Biochemist: The target is the DUF2922 domain-containing protein from Jeotgalibaca porci.

Target sequence: MEKTLTLELKFKTSEGKNKNLTLRNPAAELTASAIKPVMETIVGLDVFDIEGVNPYSIADSARYVERIITDIL

Starting minibinder: SKELLTLMQIIIKFLQTAIYKNGNVEKVANWIIKSFKKDLPGDKKLIGLVKQIKEAFKTSKKEALKLLEEFKKHARKNYGVVVDPFHDD

In silico complex, binder last:
Amino acid sequence: MEKTLTLELKFKTSEGKNKNLTLRNPAAELTASAIKPVMETIVGLDVFDIEGVNPYSIADSARYVERIITDIL
Amino acid sequence: SKELLTLMQIIIKFLQTAIYKNGNVEKVANWIIKSFKKDLPGDKKLIGLVKQIKEAFKTSKKEALKLLEEFKKHARKNYGVVVDPFHDD
């Protein structure tokens, strides 16, 4: 059995599209209180303008994604 | 402090993106320096590398990327933090 864990930080662009910041091997069980301030800081920095689009305009959500591989044979 | 390690991972990944996409590297670097001075004041090498990246990017993206790789190496060696090569998501 193989498990992998990633943390996806989802932002909305200034055009309303999705932009993810994906972290491999994150700390497990991080809470909103640990993650939300970092995401809001990224939004507040406002450091990109890519052809008129800020890809990190709104902090939307954060989630863990766990992938499990179990061999039957 | 697992939270600190994940914060470091986020910080490095975001700095890498800013350098590659020609974002405001100075703003990102200043945020990182402030964070490390608060949470890791004893690692002057780590803080110094971020300062060097900030200054290098003003004149040479290539030199800033070279220093970024040294920064990532230091983070991996001393904190076990790994950040993948840049991908344009």
């Amino acid at each position: 059995m193989e498990k992998t864990l990633t943390l996806e930080l989802k932002f909305k662009t200034s055009e309303g599209k999705n932009k993810n910041l994906t972290l491999r091997n994150p700390a497990a069980e991080l809470t909103a209180s640990a993650i939300k301030p970092v995401m809001e800081t990224i939004v507040g920095l406002d450091v990109f303008d890519i052809e008129g689009v800020n890809p990190y305009s709104i902090a939307d959500s954060a989630r863990y994604v766990e992938r499990i591989i179990t061999d039957i044979l | 402090s697992k939270e600190l390690l994940t914060l470091m991972q986020i910080i490095i990944k975001f700095l890498q993106t800013a350098i590659y996409k020609n974002g405001n590297v100075e703003k990102v670097a200043n945020w990182i320096i402030k964070s490390f001075k608060k949470d890791l004041p004893g690692d002057k090498k780590l803080i110094g590398l971020v300062k060097q990246i900030k200054e290098a990017f003003k004149t040479s993206k290539k030199e800033a990327l070279k220093l970024l790789e040294e920064f990532k190496k230091h983070a991996r060696k001393n904190y076990g933090v790994v950040v993948d090569p840049f991908h344009d998501d």

Structural biologist: All the structures and binding effects we discuss are computed, not measured.

Biochemist: Summarise what the binder change Q9F does to binding.

Structural biologist: Predicted binding is greatly reduced. Q9, in the binder's first helix, rests against target L23 and hydrogen-bonds to the backbone of target R24. Phenylalanine reaches target L23, R24 and N25, but its ring cannot make that bond. Binder T6 also loses its bond to the backbone of target A27, so the bulk may disturb its neighbours.

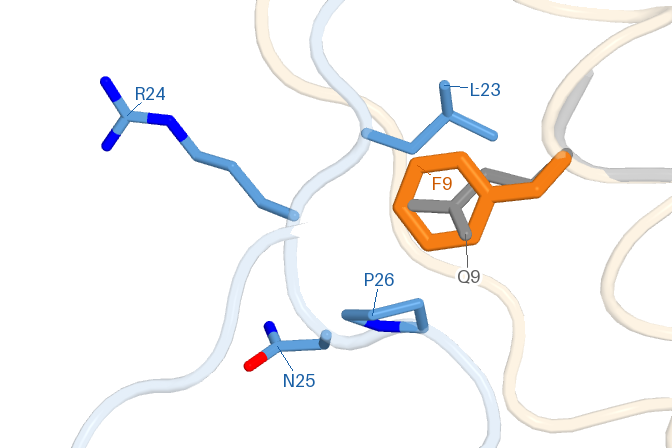
Q9F beside target L23, R24, N25 and P26, with the old side chain gray, the new one orange and target residues blue. The close-ups each come from a single predicted structure, whose polar contacts are dashed; the discussion ignores those that don't recur across predictions.

Biochemist: What is the expected outcome of L7S with D84N, relative to the starting design?

Structural biologist: Binding is likely impaired. Serine in the first helix only grazes target V38, where leucine makes a nonpolar contact. In the binder's tail, N84 still lies against target R24 but lacks the charge for aspartate's salt bridge. Either loss could be responsible.

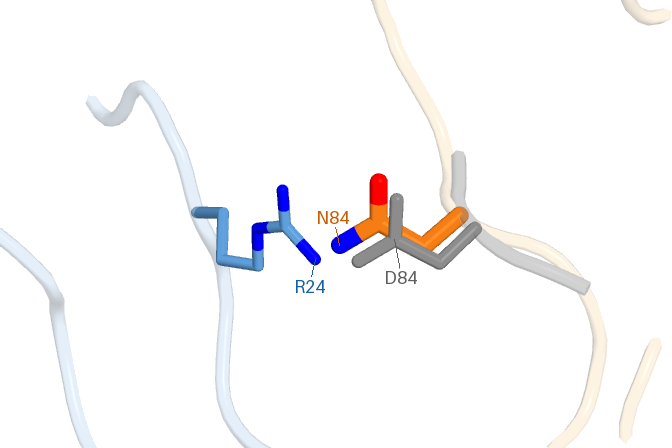
D84N beside target R24.

Biochemist: My colleague thinks the E3M mutant binds more poorly than the starting design. Is that true?

Structural biologist: Yes, the prediction sides with your colleague. Near the beginning of the first helix, both side chains touch target L30 and A34, so the contacts don't explain the drop. A greasier residue brings no automatic gain here.

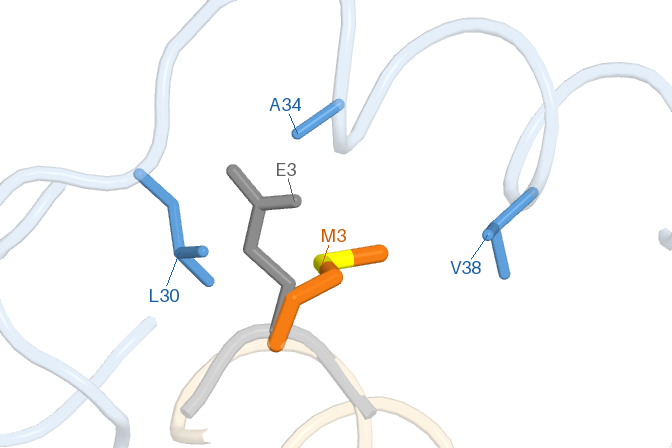
E3M beside target L30, A34 and V38.

Biochemist: Is F14W with N24L an upgrade?

Structural biologist: No, it's a predicted downgrade. F14, in the first helix, nestles among target I42, V47, F48 and Y56. Tryptophan keeps only I42 and F48, suggesting the larger ring fits less well. Binder loop residue 24 keeps its contact and hydrogen bond with target V47, a bond between backbones that needs no asparagine. I suspect F14W, though the changes aren't separated.

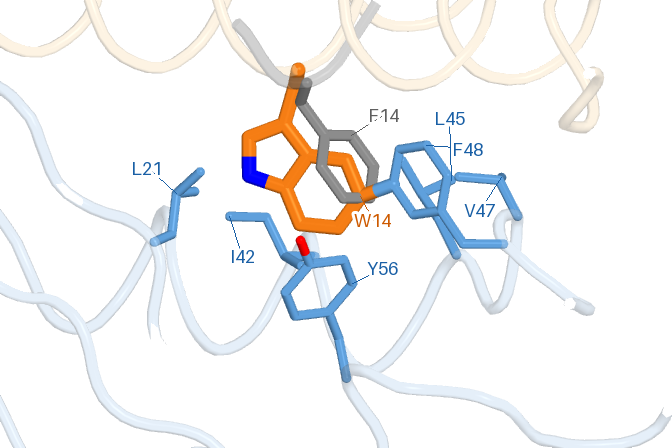
F14W among target L21, I42, L45, V47, F48 and Y56.

Biochemist: Is the K21L mutant going to bind the target worse?

Structural biologist: No, it is predicted to bind better. Both side chains lie against target F48, from the far end of the first helix. Leucine probably suits that aromatic ring because it offers a nonpolar surface without a charge to accommodate. K21L is carried forward in the best design so far.

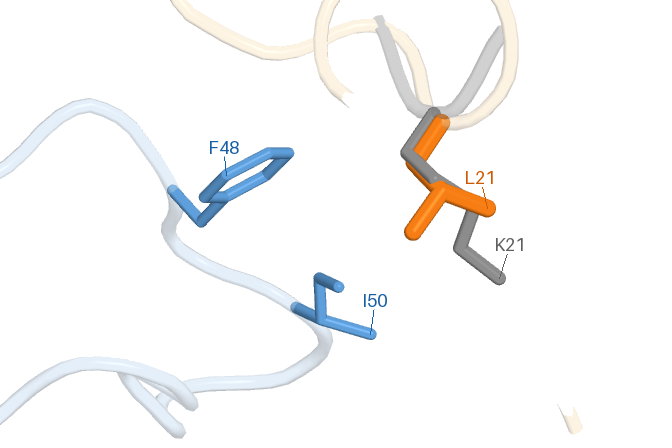
K21L beside target F48 and I50.

Biochemist: Sum up the effect of adding N24M and W31I.

Structural biologist: Modelled binding falls sharply. M24 preserves the backbone bond and contact with target V47. W31, in the binder's second helix, spans target V38, T41, I42 and L45, whereas isoleucine reaches only L45. Losing the broad ring's coverage of that target helix is the likelier cause.

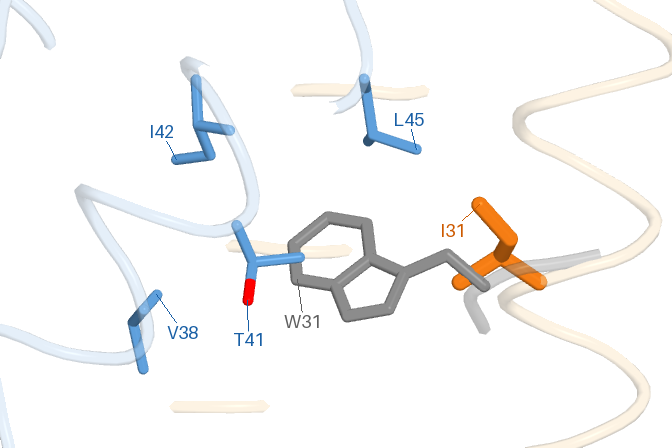
W31I beside target V38, T41, I42 and L45.

Biochemist: What do you expect from V81I, relative to the best design so far?

Structural biologist: Likely comparable binding. Neither residue in this binder loop makes lasting contact with the target. Elsewhere, binder T6 gains target P26 while binder L7 loses target V38, with no clear net effect. We keep valine.

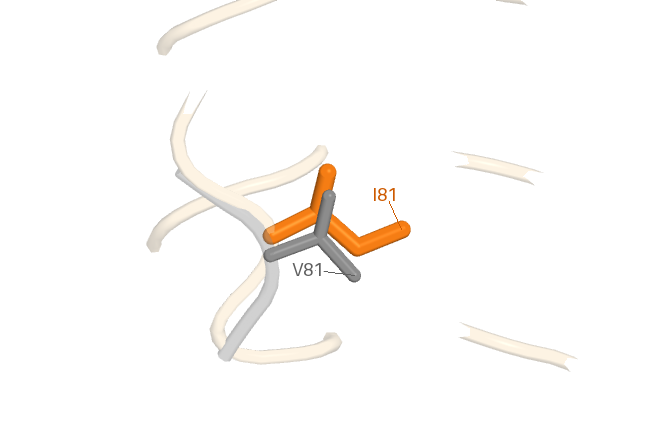
V81I, with no target residue close enough to draw.

Biochemist: Is my colleague right that T6I with W31F weakens binding?

Structural biologist: Yes, according to the prediction. Isoleucine in the first helix keeps target L30 and adds target L7, L23 and V38, but has no hydroxyl to bond to the backbone of target A27. F31 retains target T41 and L45 while losing V38 and I42. Binder K13 also loses a bond to the backbone of target T22. The added nonpolar contacts apparently don't cover these losses.

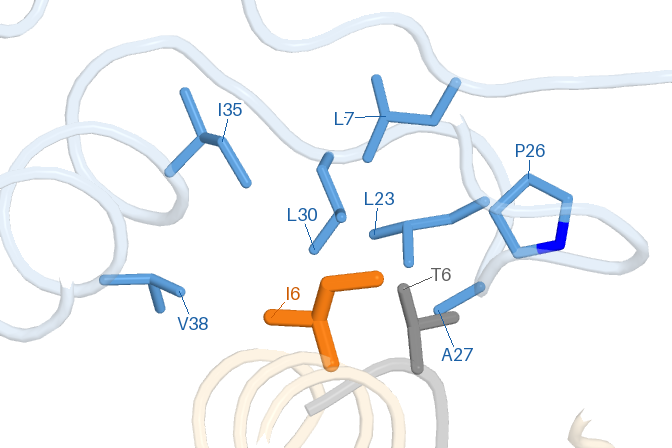
T6I among target L7, L23, P26, A27, L30, I35 and V38.

Biochemist: Would F14L with A75I be an upgrade?

Structural biologist: No, a large downgrade is predicted. L14 holds target I42 and F48 but loses V47 and Y56, just as tryptophan does. Position 75, in the fourth helix, stays clear of the target, though it could affect the fold. With both a larger and a smaller replacement losing contacts, I infer that phenylalanine's shape suits position 14.

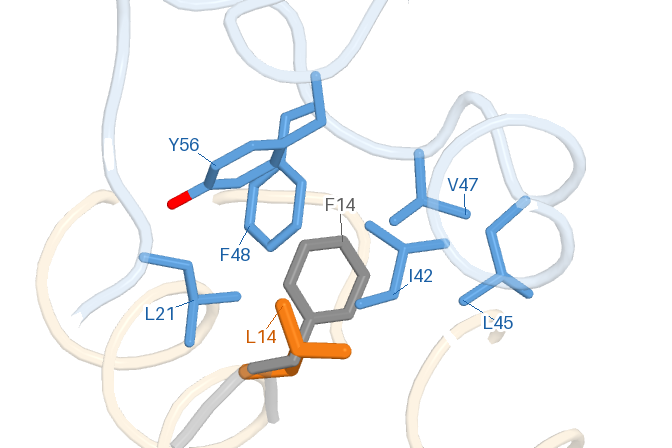
F14L among target L21, I42, L45, V47, F48 and Y56.

Biochemist: Will T6L with V28I bind worse?

Structural biologist: Yes, worse in the prediction. L6 touches target L30, I35 and V38 but gives up the bond to target A27. In the second helix, I28 keeps target V47 and adds F48, while binder F14 loses target V47. Both mutants with a larger nonpolar residue at position 6 also lose binder K13's bond to target T22, which hints that threonine helps seat the helix. Neither isolates that change.

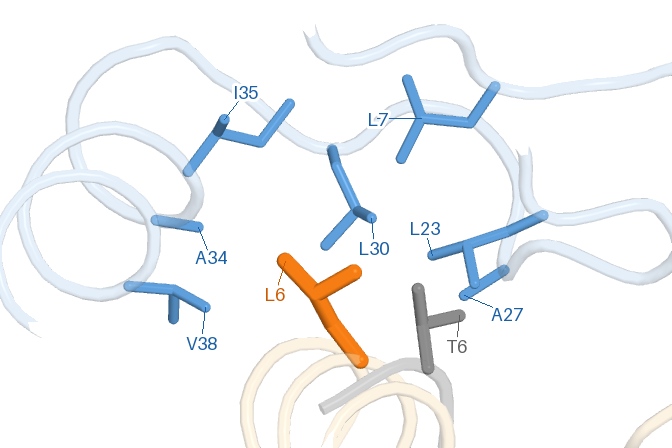
T6L among target L7, L23, A27, L30, A34, I35 and V38.

Biochemist: Summarise the consequence of E69K with F71L.

Structural biologist: Predicted binding is enhanced. Both sit in the fourth helix, with no persistent target contact before or after. Binder K2 gains a contact with target A27, but that hardly explains the result. An indirect effect through charge or internal packing is possible, and I can't credit either change alone. Both join K21L in the best design so far.

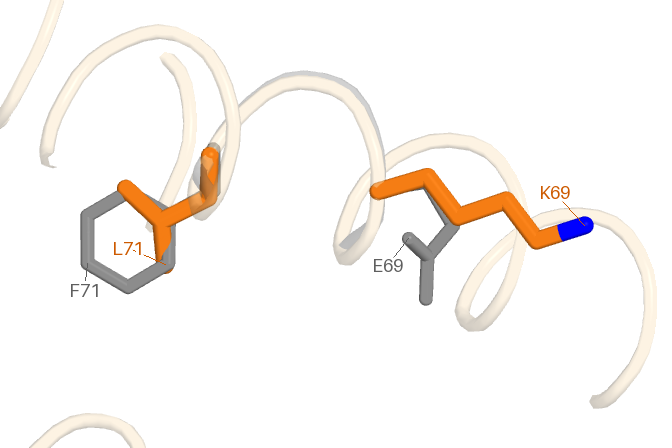
E69K and F71L, with no target residue close enough to draw.

Biochemist: How should Q9S with D88E compare with that design?

Structural biologist: Binding is likely impaired. Serine only brushes target L23 and loses the bond to the backbone of target R24, presumably because it is too short. In the binder's tail, D88 forms a salt bridge with target K19, whereas E88 has no stable contact despite its identical charge. Reach and geometry may matter at both sites.

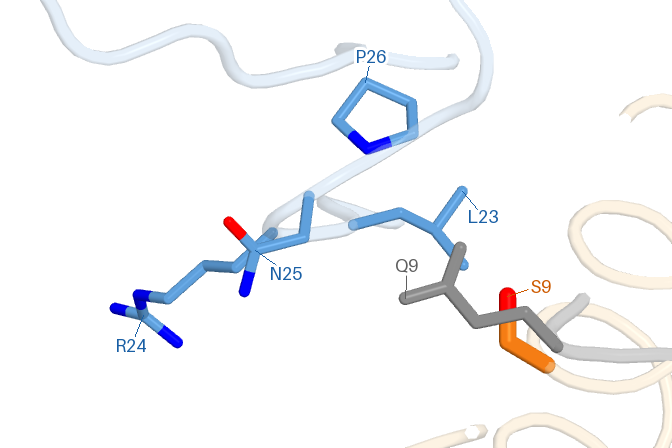
Q9S beside target L23, R24, N25 and P26.

Biochemist: My colleague expects R76K to bind more poorly. What is your opinion?

Structural biologist: No, predicted binding is comparable. This fourth-helix position keeps its positive charge and stays off the interface. Binder K2 loses its contact with target A27 at no evident cost. Arginine stays.

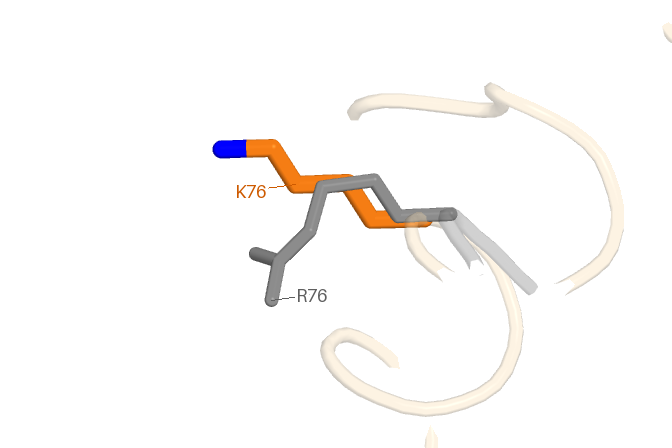
R76K, with no target residue close enough to draw.

Biochemist: Is I10F with L21M an upgrade over the best design so far?

Structural biologist: No, the prediction is a steep downgrade. Binder M21 touches target F48 and I50, as leucine does in that design. I10, midway along the first helix, meets target L9, L23 and V38, and phenylalanine adds target L21 and I42. However, binder L7 loses target V38, and binder W31 loses target V38 and I42. The ring may be crowding out its neighbours, although methionine's share is unknown.

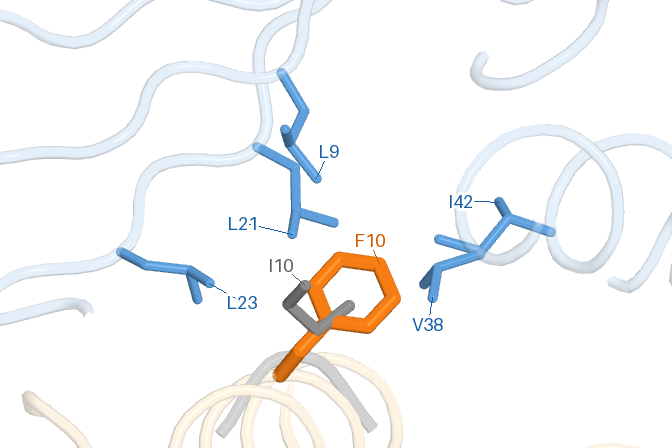
I10F among target L9, L21, L23, V38 and I42.

Biochemist: Is Q9F going to bind worse when made in the best design so far?

Structural biologist: Yes, far worse by prediction. The ring lies against target L23 and R24 without glutamine's hydrogen bond. Once again, binder E3 loses target L30 and binder T6 loses its bond to target A27. The same pattern in both backgrounds suggests that glutamine helps position this end of the helix.

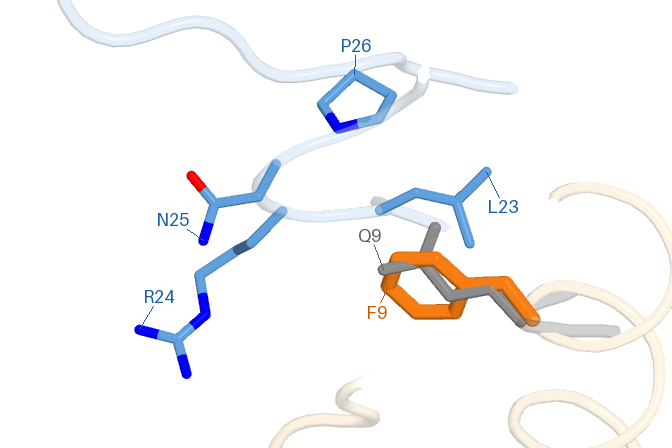
Q9F beside target L23, R24, N25 and P26.

Biochemist: Sum up what V28K does.

Structural biologist: Computed binding is greatly reduced. Lysine trades valine's nonpolar contact with target V47 for a bond to that residue's backbone and a contact with target F48. Farther away, binder E3, T6 and L7 lose interactions with target L30, A27 and V38, respectively. A long, charged side chain in this greasy spot seems to shift the whole binder.

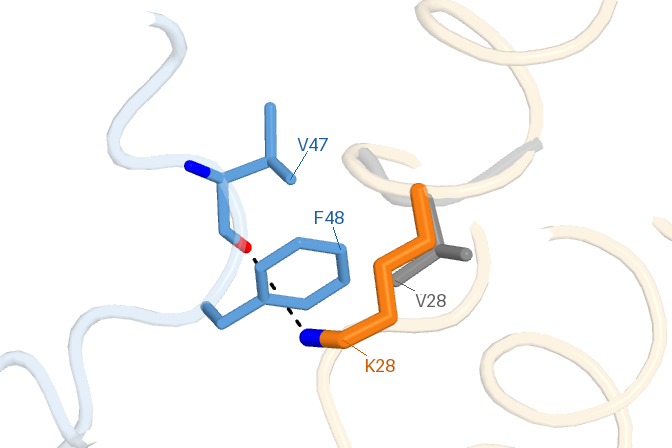
V28K beside target V47 and F48, with the old binder laid onto the new pose.

Biochemist: And the expected outcome of L21Q?

Structural biologist: Binding is likely impaired, so leucine stays. Glutamine keeps target F48 but loses I50. The first helix also rearranges: binder Q9 bonds to the backbone of target N25 instead of R24, and binder I10 loses target L23. As with lysine, a polar tip seems to suit this site less than leucine does.

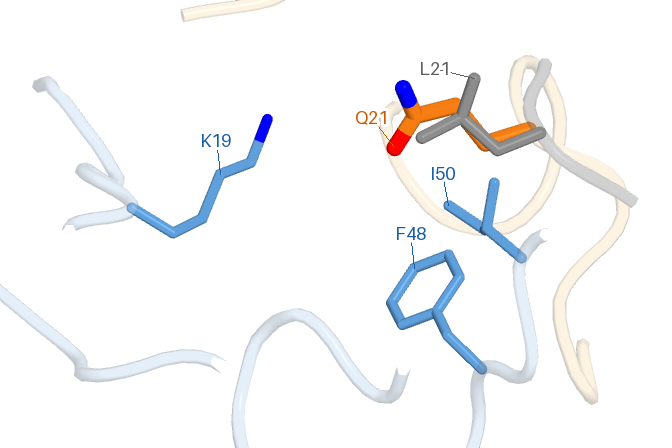
L21Q beside target K19, F48 and I50.

Biochemist: Which design is best overall?

Structural biologist: The one carrying K21L, E69K and F71L. It is predicted to bind far better than the start, with a confidently modelled interface.

Final sequence: SKELLTLMQIIIKFLQTAIYLNGNVEKVANWIIKSFKKDLPGDKKLIGLVKQIKEAFKTSKKEALKLLKELKKHARKNYGVVVDPFHDD

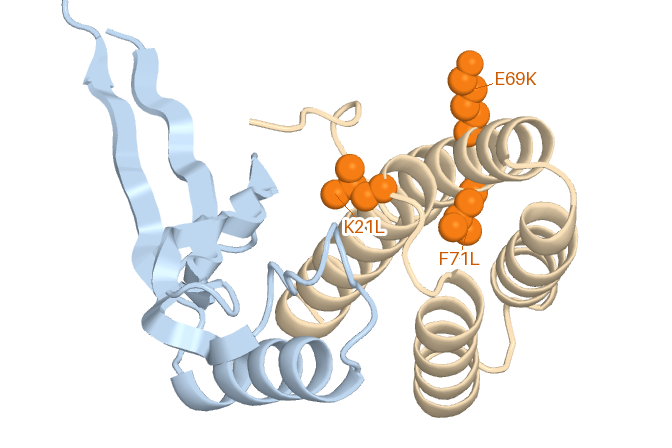
The final complex, with the target pale blue, the binder pale orange and side chains that differ from the start as orange spheres.

Biochemist: So what does this target want from a binder?

Structural biologist: The predictions favor a closely fitted nonpolar core. That means binder I10 against target L9, L23 and V38, binder F14 among target I42, V47, F48 and Y56, and a broad W31 across the target helix from V38 to L45. Binder L7 meets target V38, a compact V28 meets target V47, and leucine at 21 covers target F48 and I50.

Around that core, they favor polar groups that reach the target's backbone: binder T6 to A27, Q9 to R24 and K13 to T22, along with the main-chain bond from binder residue 24 to V47. Binder D84 and D88 pair with target R24 and K19, and glutamate is preferred to methionine at binder position 3.

The predictions argue against trading those hydrogen bonds for greasy bulk, resizing the core residues, or putting lysine at binder position 21 or 28. The evidence is firmest for positions 3, 9, 21 and 28, where changes appear alone. Extra contacts at one residue are a poor guide, since they often come with losses elsewhere.